# An antibody Fv on the helices of a Sphingomonas phasin

The starting design was an antibody Fv set against a mostly helical patch of a phasin domain-containing protein from Sphingomonas. None of these binders was made or assayed, so all structures and outcomes are computed.

Target: MTDDRNDMGRAAADAAQNATDRMRASGQHMLESGSTISTKILDQVESNTQEAFAAMRAAAQAKDLSQVMQIQSDYLRTQGQRSMEQAREIGQLIMQFGRASVSPGGGSDAA

Starting design: VH: QVQLVQSGAEVKKPGSSVKVSCKASGYTFTNYFINWVRQAPGQGLEWMGRVRLYYDTTDYAEKFKKRVTITADKSTSTAYMELSSLRSEDTAVYYCARQSPETGALDYWGQGTLVTVSS VL: EIVLTQSPDFQSVTPKEKVTITCSANSAADSLYWYQQKPDQSPKLWVHGVSNLASGVPSRFSGSGSGTDFTLTINSLEAEDAATYYCHHDFYKSSTFGGGTKVEIK

Predicted starting complex, target first:
Amino acid sequence: MTDDRNDMGRAAADAAQNATDRMRASGQHMLESGSTISTKILDQVESNTQEAFAAMRAAAQAKDLSQVMQIQSDYLRTQGQRSMEQAREIGQLIMQFGRASVSPGGGSDAA
Amino acid sequence: QVQLVQSGAEVKKPGSSVKVSCKASGYTFTNYFINWVRQAPGQGLEWMGRVRLYYDTTDYAEKFKKRVTITADKSTSTAYMELSSLRSEDTAVYYCARQSPETGALDYWGQGTLVTVSS
Amino acid sequence: EIVLTQSPDFQSVTPKEKVTITCSANSAADSLYWYQQKPDQSPKLWVHGVSNLASGVPSRFSGSGSGTDFTLTINSLEAEDAATYYCHHDFYKSSTFGGGTKVEIK
Repeated sequence: MTDDRNDMGRAAADAAQNATDRMRASGQHMLESGSTISTKILDQVESNTQEAFAAMRAAAQAKDLSQVMQIQSDYLRTQGQRSMEQAREIGQLIMQFGRASVSPGGGSDAA
Repeated sequence: QVQLVQSGAEVKKPGSSVKVSCKASGYTFTNYFINWVRQAPGQGLEWMGRVRLYYDTTDYAEKFKKRVTITADKSTSTAYMELSSLRSEDTAVYYCARQSPETGALDYWGQGTLVTVSS
Repeated sequence: EIVLTQSPDFQSVTPKEKVTITCSANSAADSLYWYQQKPDQSPKLWVHGVSNLASGVPSRFSGSGSGTDFTLTINSLEAEDAATYYCHHDFYKSSTFGGGTKVEIK
């Protein structure tokens, strides 16, 4: 009787501690993932802005219509690529942190 | 006629640096990009980086980012690639290639520069 | 980083037969290029924009594909087509080549 109550009390305390530890780890993980994603988005916006101004400056210095068209074609081609990669980067981060939150041992990091 | 003429072959010791030049002619140098691509003996093509001349920016392959410097002199229509801390694995033919900003294609290539790294 | 895997590494083909070279990307690519390289020569642009033949490229060559899977086809192999073919993907901060496919006349 007494031994059974002590065992049940210890098991309950262990379970409570494990749950607390998991909640703390999950909360910290969400803070870190939110900060990481926000920083990545800011880097992407900064890069997009820099490339847009670079294209506008190049077009302003262009010698003829042909060079303006080359600059525009390059900008549109690379903007499309940049947008795709940026979406992939954000999507991968969301997937990484989502997997870690739901199934800690089941990461799908591509090597 | 579009032409990219590279500097001559070089023999280097491990730990040293090499600077390969690529002189462009037959087109407006600043309207295009210059890429550097290497090929070790019997191996495939490996992209190293580029200079985007009318943007004045460079991109580097992650593998080479710490050791390669790509520059250009617009007044002489010449691009340069400098590779430092040479190792025997850097023995290769180094190509410069013009990139069309419109298509992204490497439409004209230099003749290649053999760099041999040996003790 | 996009990785391009070419297949096969090597093909020995009877003259006049069809040659098929594949290039697979590990994620979607919106453009792909092909280059021909003969021994001791610089590469030459062969195909750009997946399917557009470069100037001077014979019409027996064709490029096709989308997404992650791309193909260079030679409908009827000629002796001068024996070479190594590289696929290439250009990206806004980087660029990458496939490992190459060597085509020989049997």

HC and LC mark the binder's heavy and light chains, each numbered sequentially. The HC loops met target E51, Q67, Q70 and D74 and a hydrophobic strip of A54, A55, A58 and I71. LC CDR3 lay along target R77 to E85.

## The light chain around target R77 and Q81

The first candidate combined S to D at HC position 100 with D to W at LC position 90. The serine grazed target R77, while the aspartate formed a salt bridge with R77 and a backbone hydrogen bond to Q81. Predicted binding was weaker, and no reliable pose emerged to explain it.

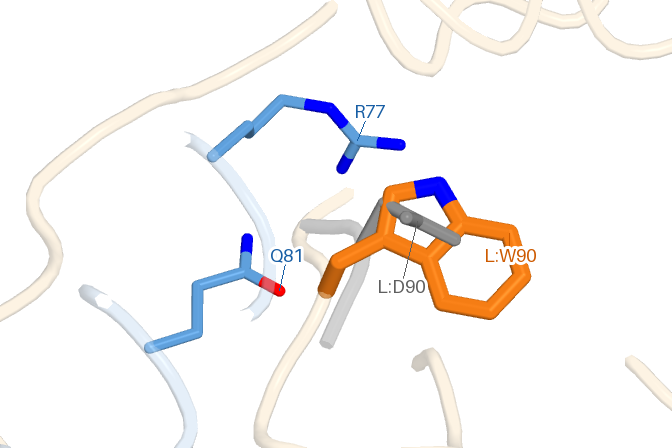
D to W at LC position 90, overlaid on the earlier pose near target R77 and Q81, with the old side chain gray, the new one orange and target residues blue. The close-ups each come from a single predicted structure, whose polar contacts are dashed; the text counts only contacts that most of the models share.

Next came F to Y at HC position 33, which packed on target D74, and D to R at LC position 90, the partner of R77. Predicted binding was much weaker. The pose was uncertain, so repulsion between the arginines is only a possible cause.

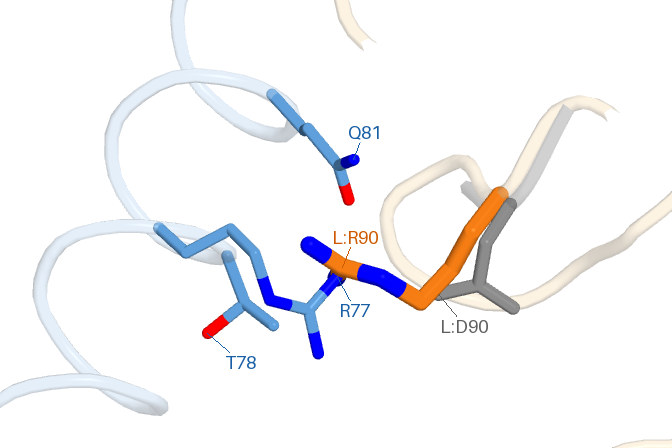
D to R at LC position 90, overlaid on the earlier pose near target R77, T78 and Q81.

D to W at LC position 90 was then tried alone, again replacing the salt-bridging aspartate. This gave much weaker predicted binding and no dependable pose. A bulky, neutral ring probably suits this spot poorly compared with a small acid.

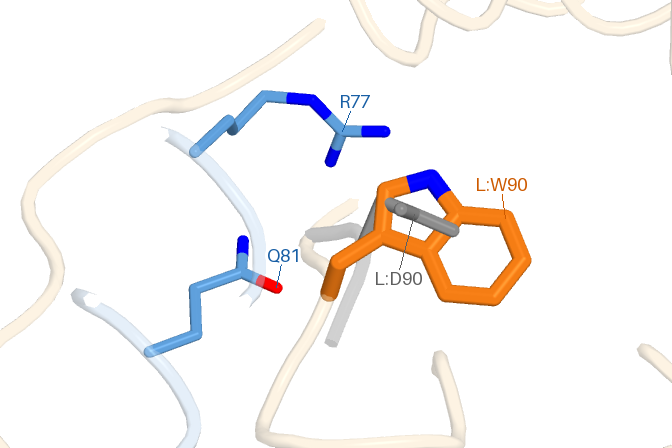
D to W at LC position 90, overlaid on the earlier pose beside target R77 and Q81.

Another candidate had D to R at LC position 30, which brushed target Q81, and F to Y at LC position 91, which packed on Q81 and E85. Predicted binding was about the same. The arginine lay against G80, Q81 and M84, while the tyrosine kept only Q81, so gains and losses may have cancelled.

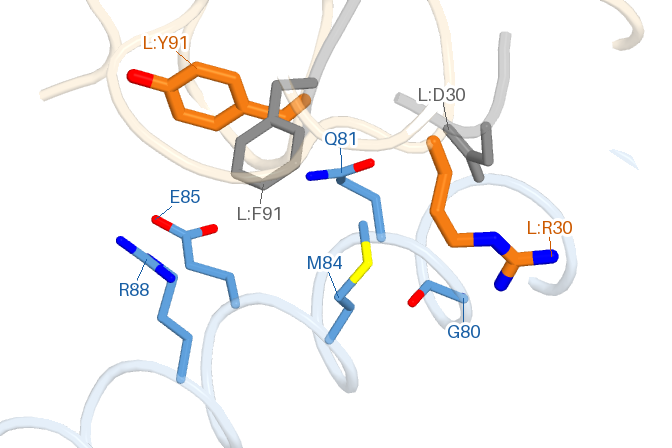
D to R at LC position 30 and F to Y at LC position 91, with target Q81, M84 and E85.

## The CDR3 loops and their neighbors

P to K at HC position 101 was paired with Y to M at LC position 92. The proline rested on target D74, and the tyrosine on T78, Q81, R82 and E85. The pair weakened predicted binding, and without a credible pose neither mutation could be singled out.

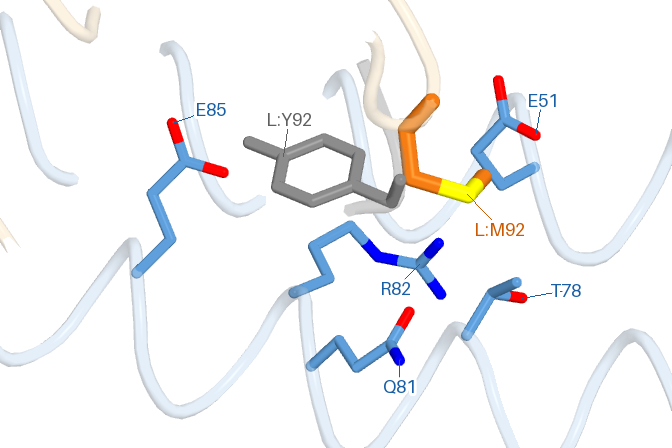
Y to M at LC position 92, with target T78, Q81, R82 and E85.

N to S at HC position 31 came with G to M at HC position 104. The asparagine hydrogen-bonded to target Q67, and the glycine hardly reached R77. Predicted binding came out weaker, with the pose unresolved. Serine may be too short, or methionine may crowd the loop.

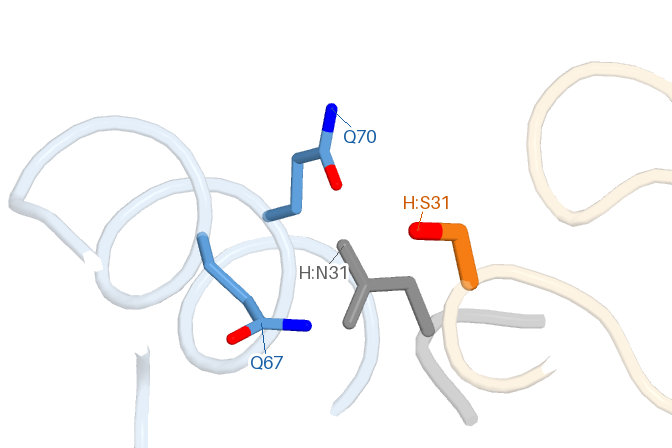
N to S at HC position 31, with target Q67 and Q70.

The next candidate carried Q to E at HC position 99, at the fringe of target R77, and P to V at HC position 101, on D74. Predicted binding was weaker than for the start, and no trustworthy contacts were available to say why.

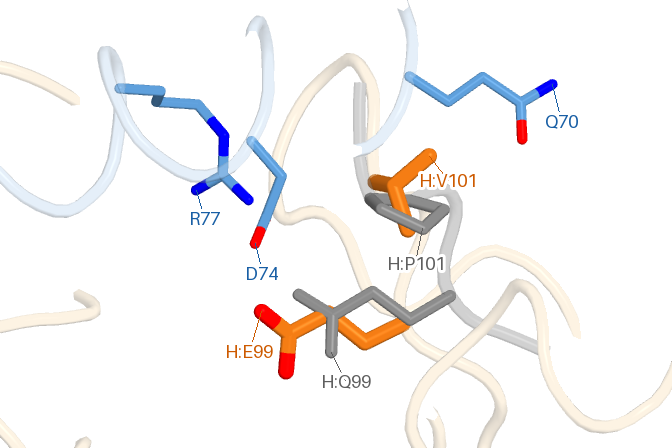
Q to E at HC position 99 and P to V at HC position 101, with target Q70, D74 and R77.

P to N at HC position 101 replaced the proline on target D74 with nothing else changed. Predicted binding was much stronger, making this the best design so far. The asparagine still packed on D74, hydrogen-bonded to Q70 and reached R77 through its backbone. HC T30 gained hydrogen bonds to Q67, although the LC D90 salt bridge dropped out. A small amide can both donate and accept hydrogen bonds, which plausibly suits this polar surface.

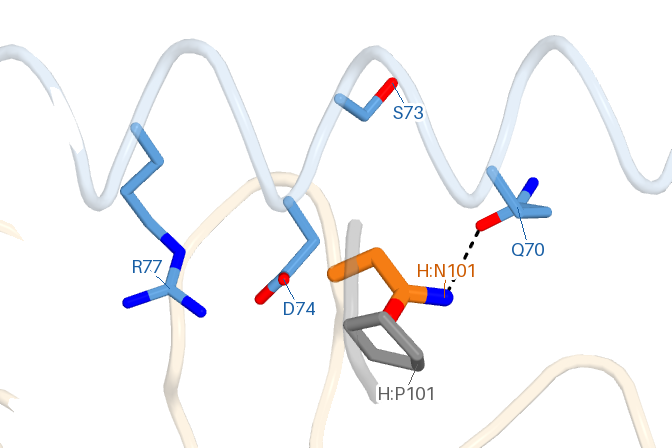
P to N at HC position 101, with target Q70, D74 and R77.

On that background, Y to E was made at both LC positions 33 and 92. The former tyrosine skimmed target R77 and Q81, and the latter now hydrogen-bonded to S47 and packed on E51. Predicted binding became stronger, and both mutations were carried forward. LC E92 formed a salt bridge with R82, while LC E33 made no steady contact. LC D90 regained R77, and LC K93 paired with E51. Better charge matching is a likely reason, but neither mutation was isolated.

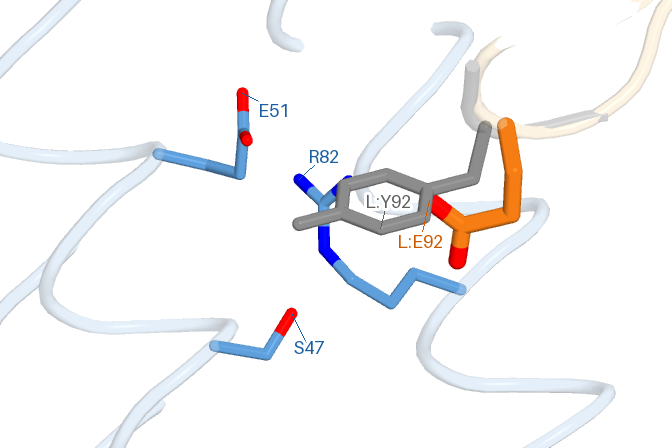
Y to E at LC position 92, with target S47, E51 and R82.

## The surface around target Q70 and D74

N to A at HC position 101 removed the amide that bonded to target Q70. Predicted binding was weaker than for the best design so far. Alanine kept the packing and the backbone bond to R77, suggesting that the side-chain hydrogen bond mattered. LC E92 also sat near the like-charged E51.

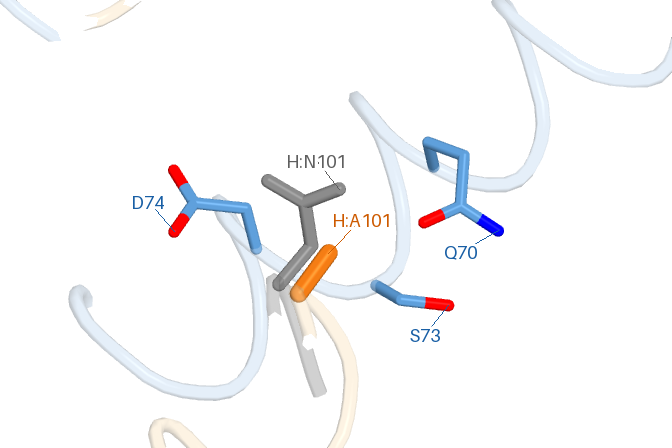
N to A at HC position 101, with target Q70, S73 and D74.

F to K at HC position 33 put a positive charge where a ring had packed on target D74. The result was weaker predicted binding. The lysine formed a salt bridge with D74 but also lay close to R77, so repulsion and lost ring packing may have outweighed the new pairing.

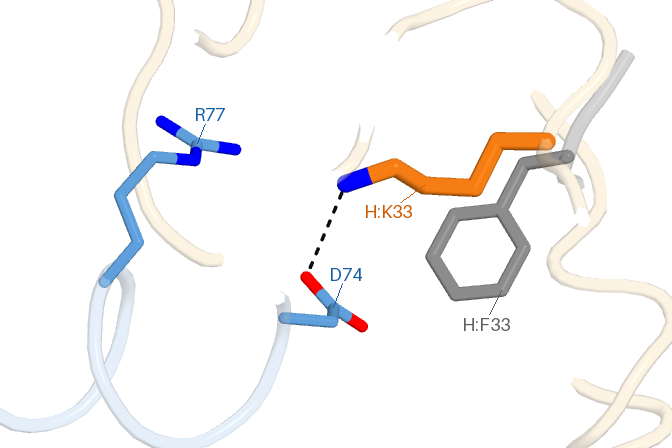
F to K at HC position 33, with target D74 and R77.

Y to I at HC position 54, which packed on target I71, was combined with T to Y at HC position 103, at the edge of R77. Predicted binding was much weaker. No convincing pose remained to separate the lost ring from the added bulk.

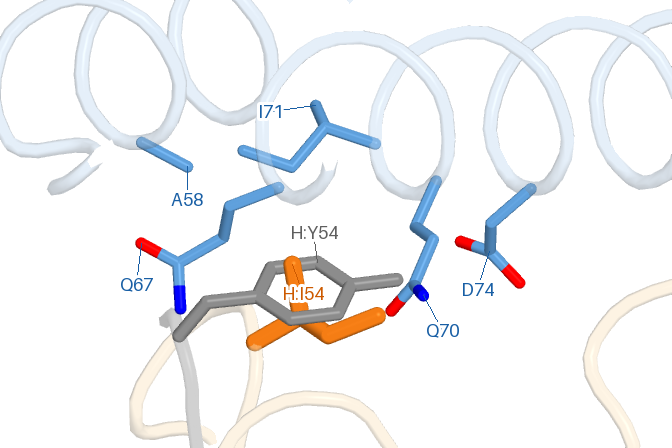
Y to I at HC position 54, with target A58, Q70, I71 and D74.

N to P at HC position 101 and E to Y at LC position 92 restored the starting residues in place of those bonding to target Q70 and R82. Much weaker predicted binding followed. Proline kept D74 and the backbone bond to R77, and tyrosine packed on T78, Q81 and R82. That packing apparently could not replace the Q70 hydrogen bond and R82 salt bridge together.

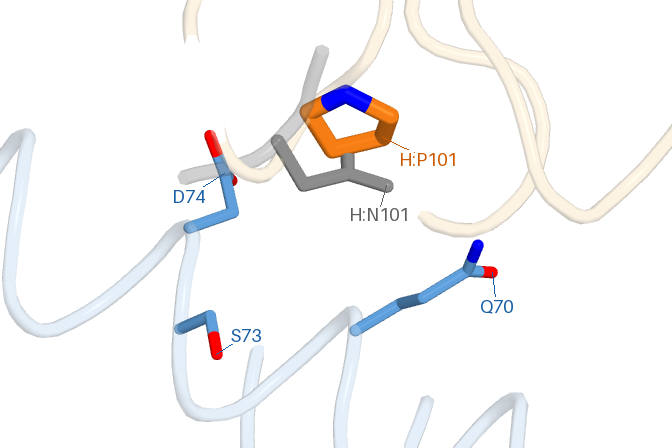
N to P at HC position 101, with target Q70, S73 and D74.

## The CDR1 loops and the heavy-chain contacts

T to I at HC position 30, which hydrogen-bonded to target Q67, came with A to L at LC position 29, which had no lasting contact. Predicted binding was essentially unchanged, and neither was kept. Isoleucine packed on K63 instead, and leucine just reached Q81 and M84, perhaps an even trade at the rim.

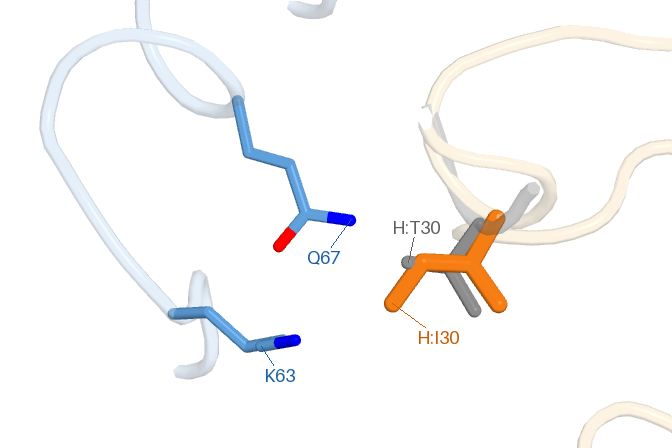
T to I at HC position 30, with target K63 and Q67.

N to G at HC position 101 removed the side chain on target Q70 and D74, while S to T at LC position 27 altered a residue grazing E85 and R88. Predicted binding was weaker. Glycine made backbone hydrogen bonds to Q70, D74 and R77, and threonine only brushed R88. Lost packing and a looser loop may be responsible, though the mutations were not separated.

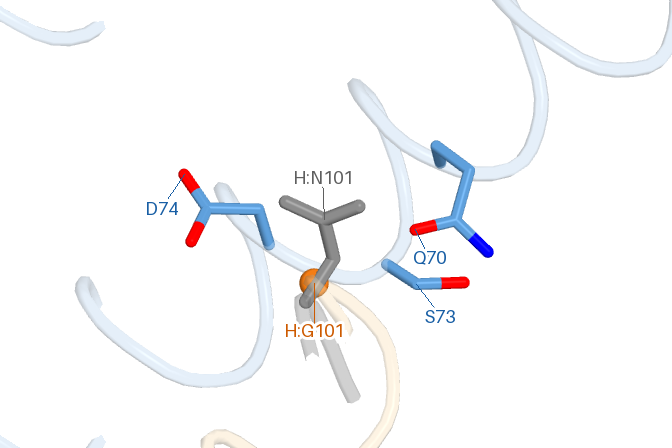
N to G at HC position 101, with target Q70, S73 and D74.

N to T at HC position 31, by now bonded to target S66 and Q67, was joined by D to W at LC position 90, opposite R77. Predicted binding was much weaker, with no settled pose. That fits the tryptophan's earlier showing alone and leaves threonine's effect unknown.

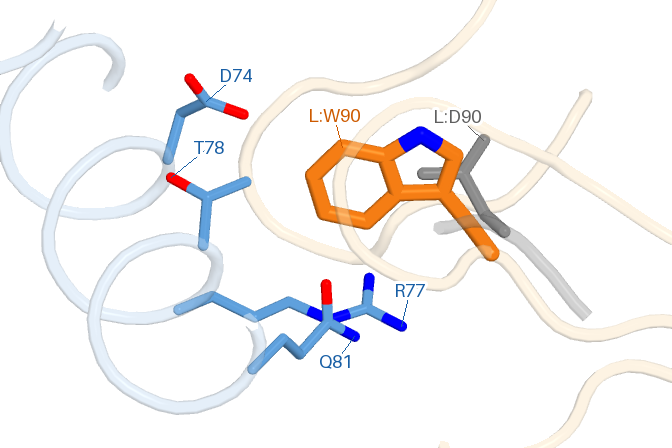
D to W at LC position 90, with target D74, R77, T78 and Q81.

Y to D at HC position 32 and N to S at HC position 101 changed residues that both packed on target Q70. Together they made predicted binding much weaker. The pose was unreliable, but shorter side chains may have left Q70 poorly supported.

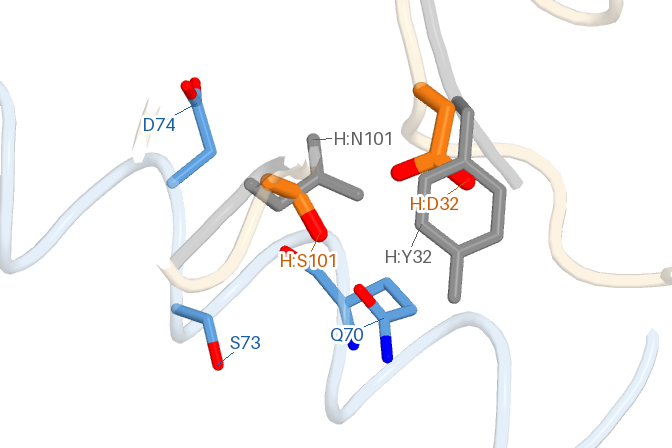
Y to D at HC position 32 and N to S at HC position 101, overlaid on the earlier pose near target Q70, S73 and D74.

Y to W at HC position 54 enlarged the ring on target I71. Predicted binding stayed about level, so tyrosine remained. Tryptophan also covered Q70 and D74, but HC N101 lost its packing on Q70, which may have offset the gain.

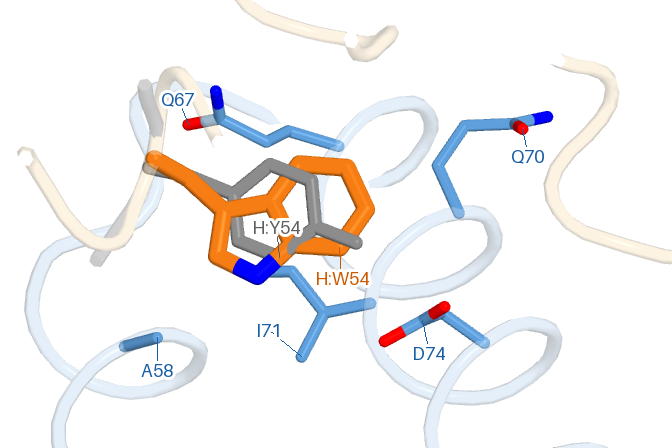
Y to W at HC position 54, with target Q70, I71 and D74.

## What the target wants

The best design overall carried P to N at HC position 101 and Y to E at LC positions 33 and 92. Its predicted binding was much stronger than the start's, and its modelled interface was moderately confident.

Final design: VH: QVQLVQSGAEVKKPGSSVKVSCKASGYTFTNYFINWVRQAPGQGLEWMGRVRLYYDTTDYAEKFKKRVTITADKSTSTAYMELSSLRSEDTAVYYCARQSNETGALDYWGQGTLVTVSS VL: EIVLTQSPDFQSVTPKEKVTITCSANSAADSLEWYQQKPDQSPKLWVHGVSNLASGVPSRFSGSGSGTDFTLTINSLEAEDAATYYCHHDFEKSSTFGGGTKVEIK

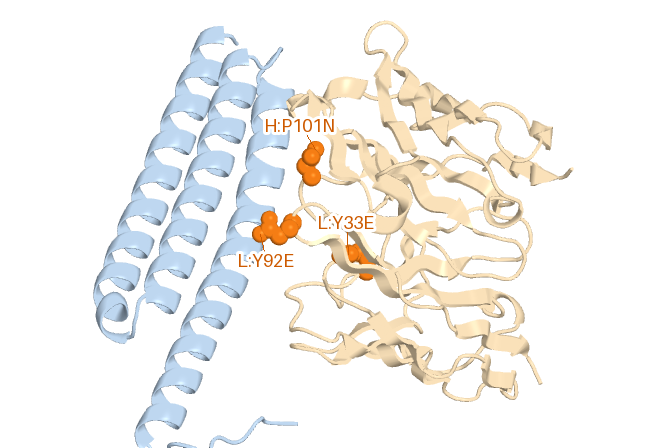
The final complex, with the target pale blue, the binder pale orange and the side chains that differ from the start as orange spheres.

The predictions favor a small amide at HC position 101 to hydrogen-bond with target Q70 and pack on D74. They favor keeping the neighboring polar HC N31 on S66 and Q67, and aromatic rings at HC positions 32, 33, 54 and 55 over Q70, D74, I71 and the alanine strip. Tyrosine and tryptophan served about equally at HC position 54.

On the light chain, they favor acids facing the target's arginines: LC D90 for R77, and LC E92 (gained together with LC E33) for R82. LC F91 packs on Q81 and E85, and LC K93 pairs with E51.

The predictions argue against bulk at LC position 90, a positive charge between target D74 and R77, and proline or alanine at HC position 101. Extra contacts around target K63 and M84 brought no clear predicted benefit.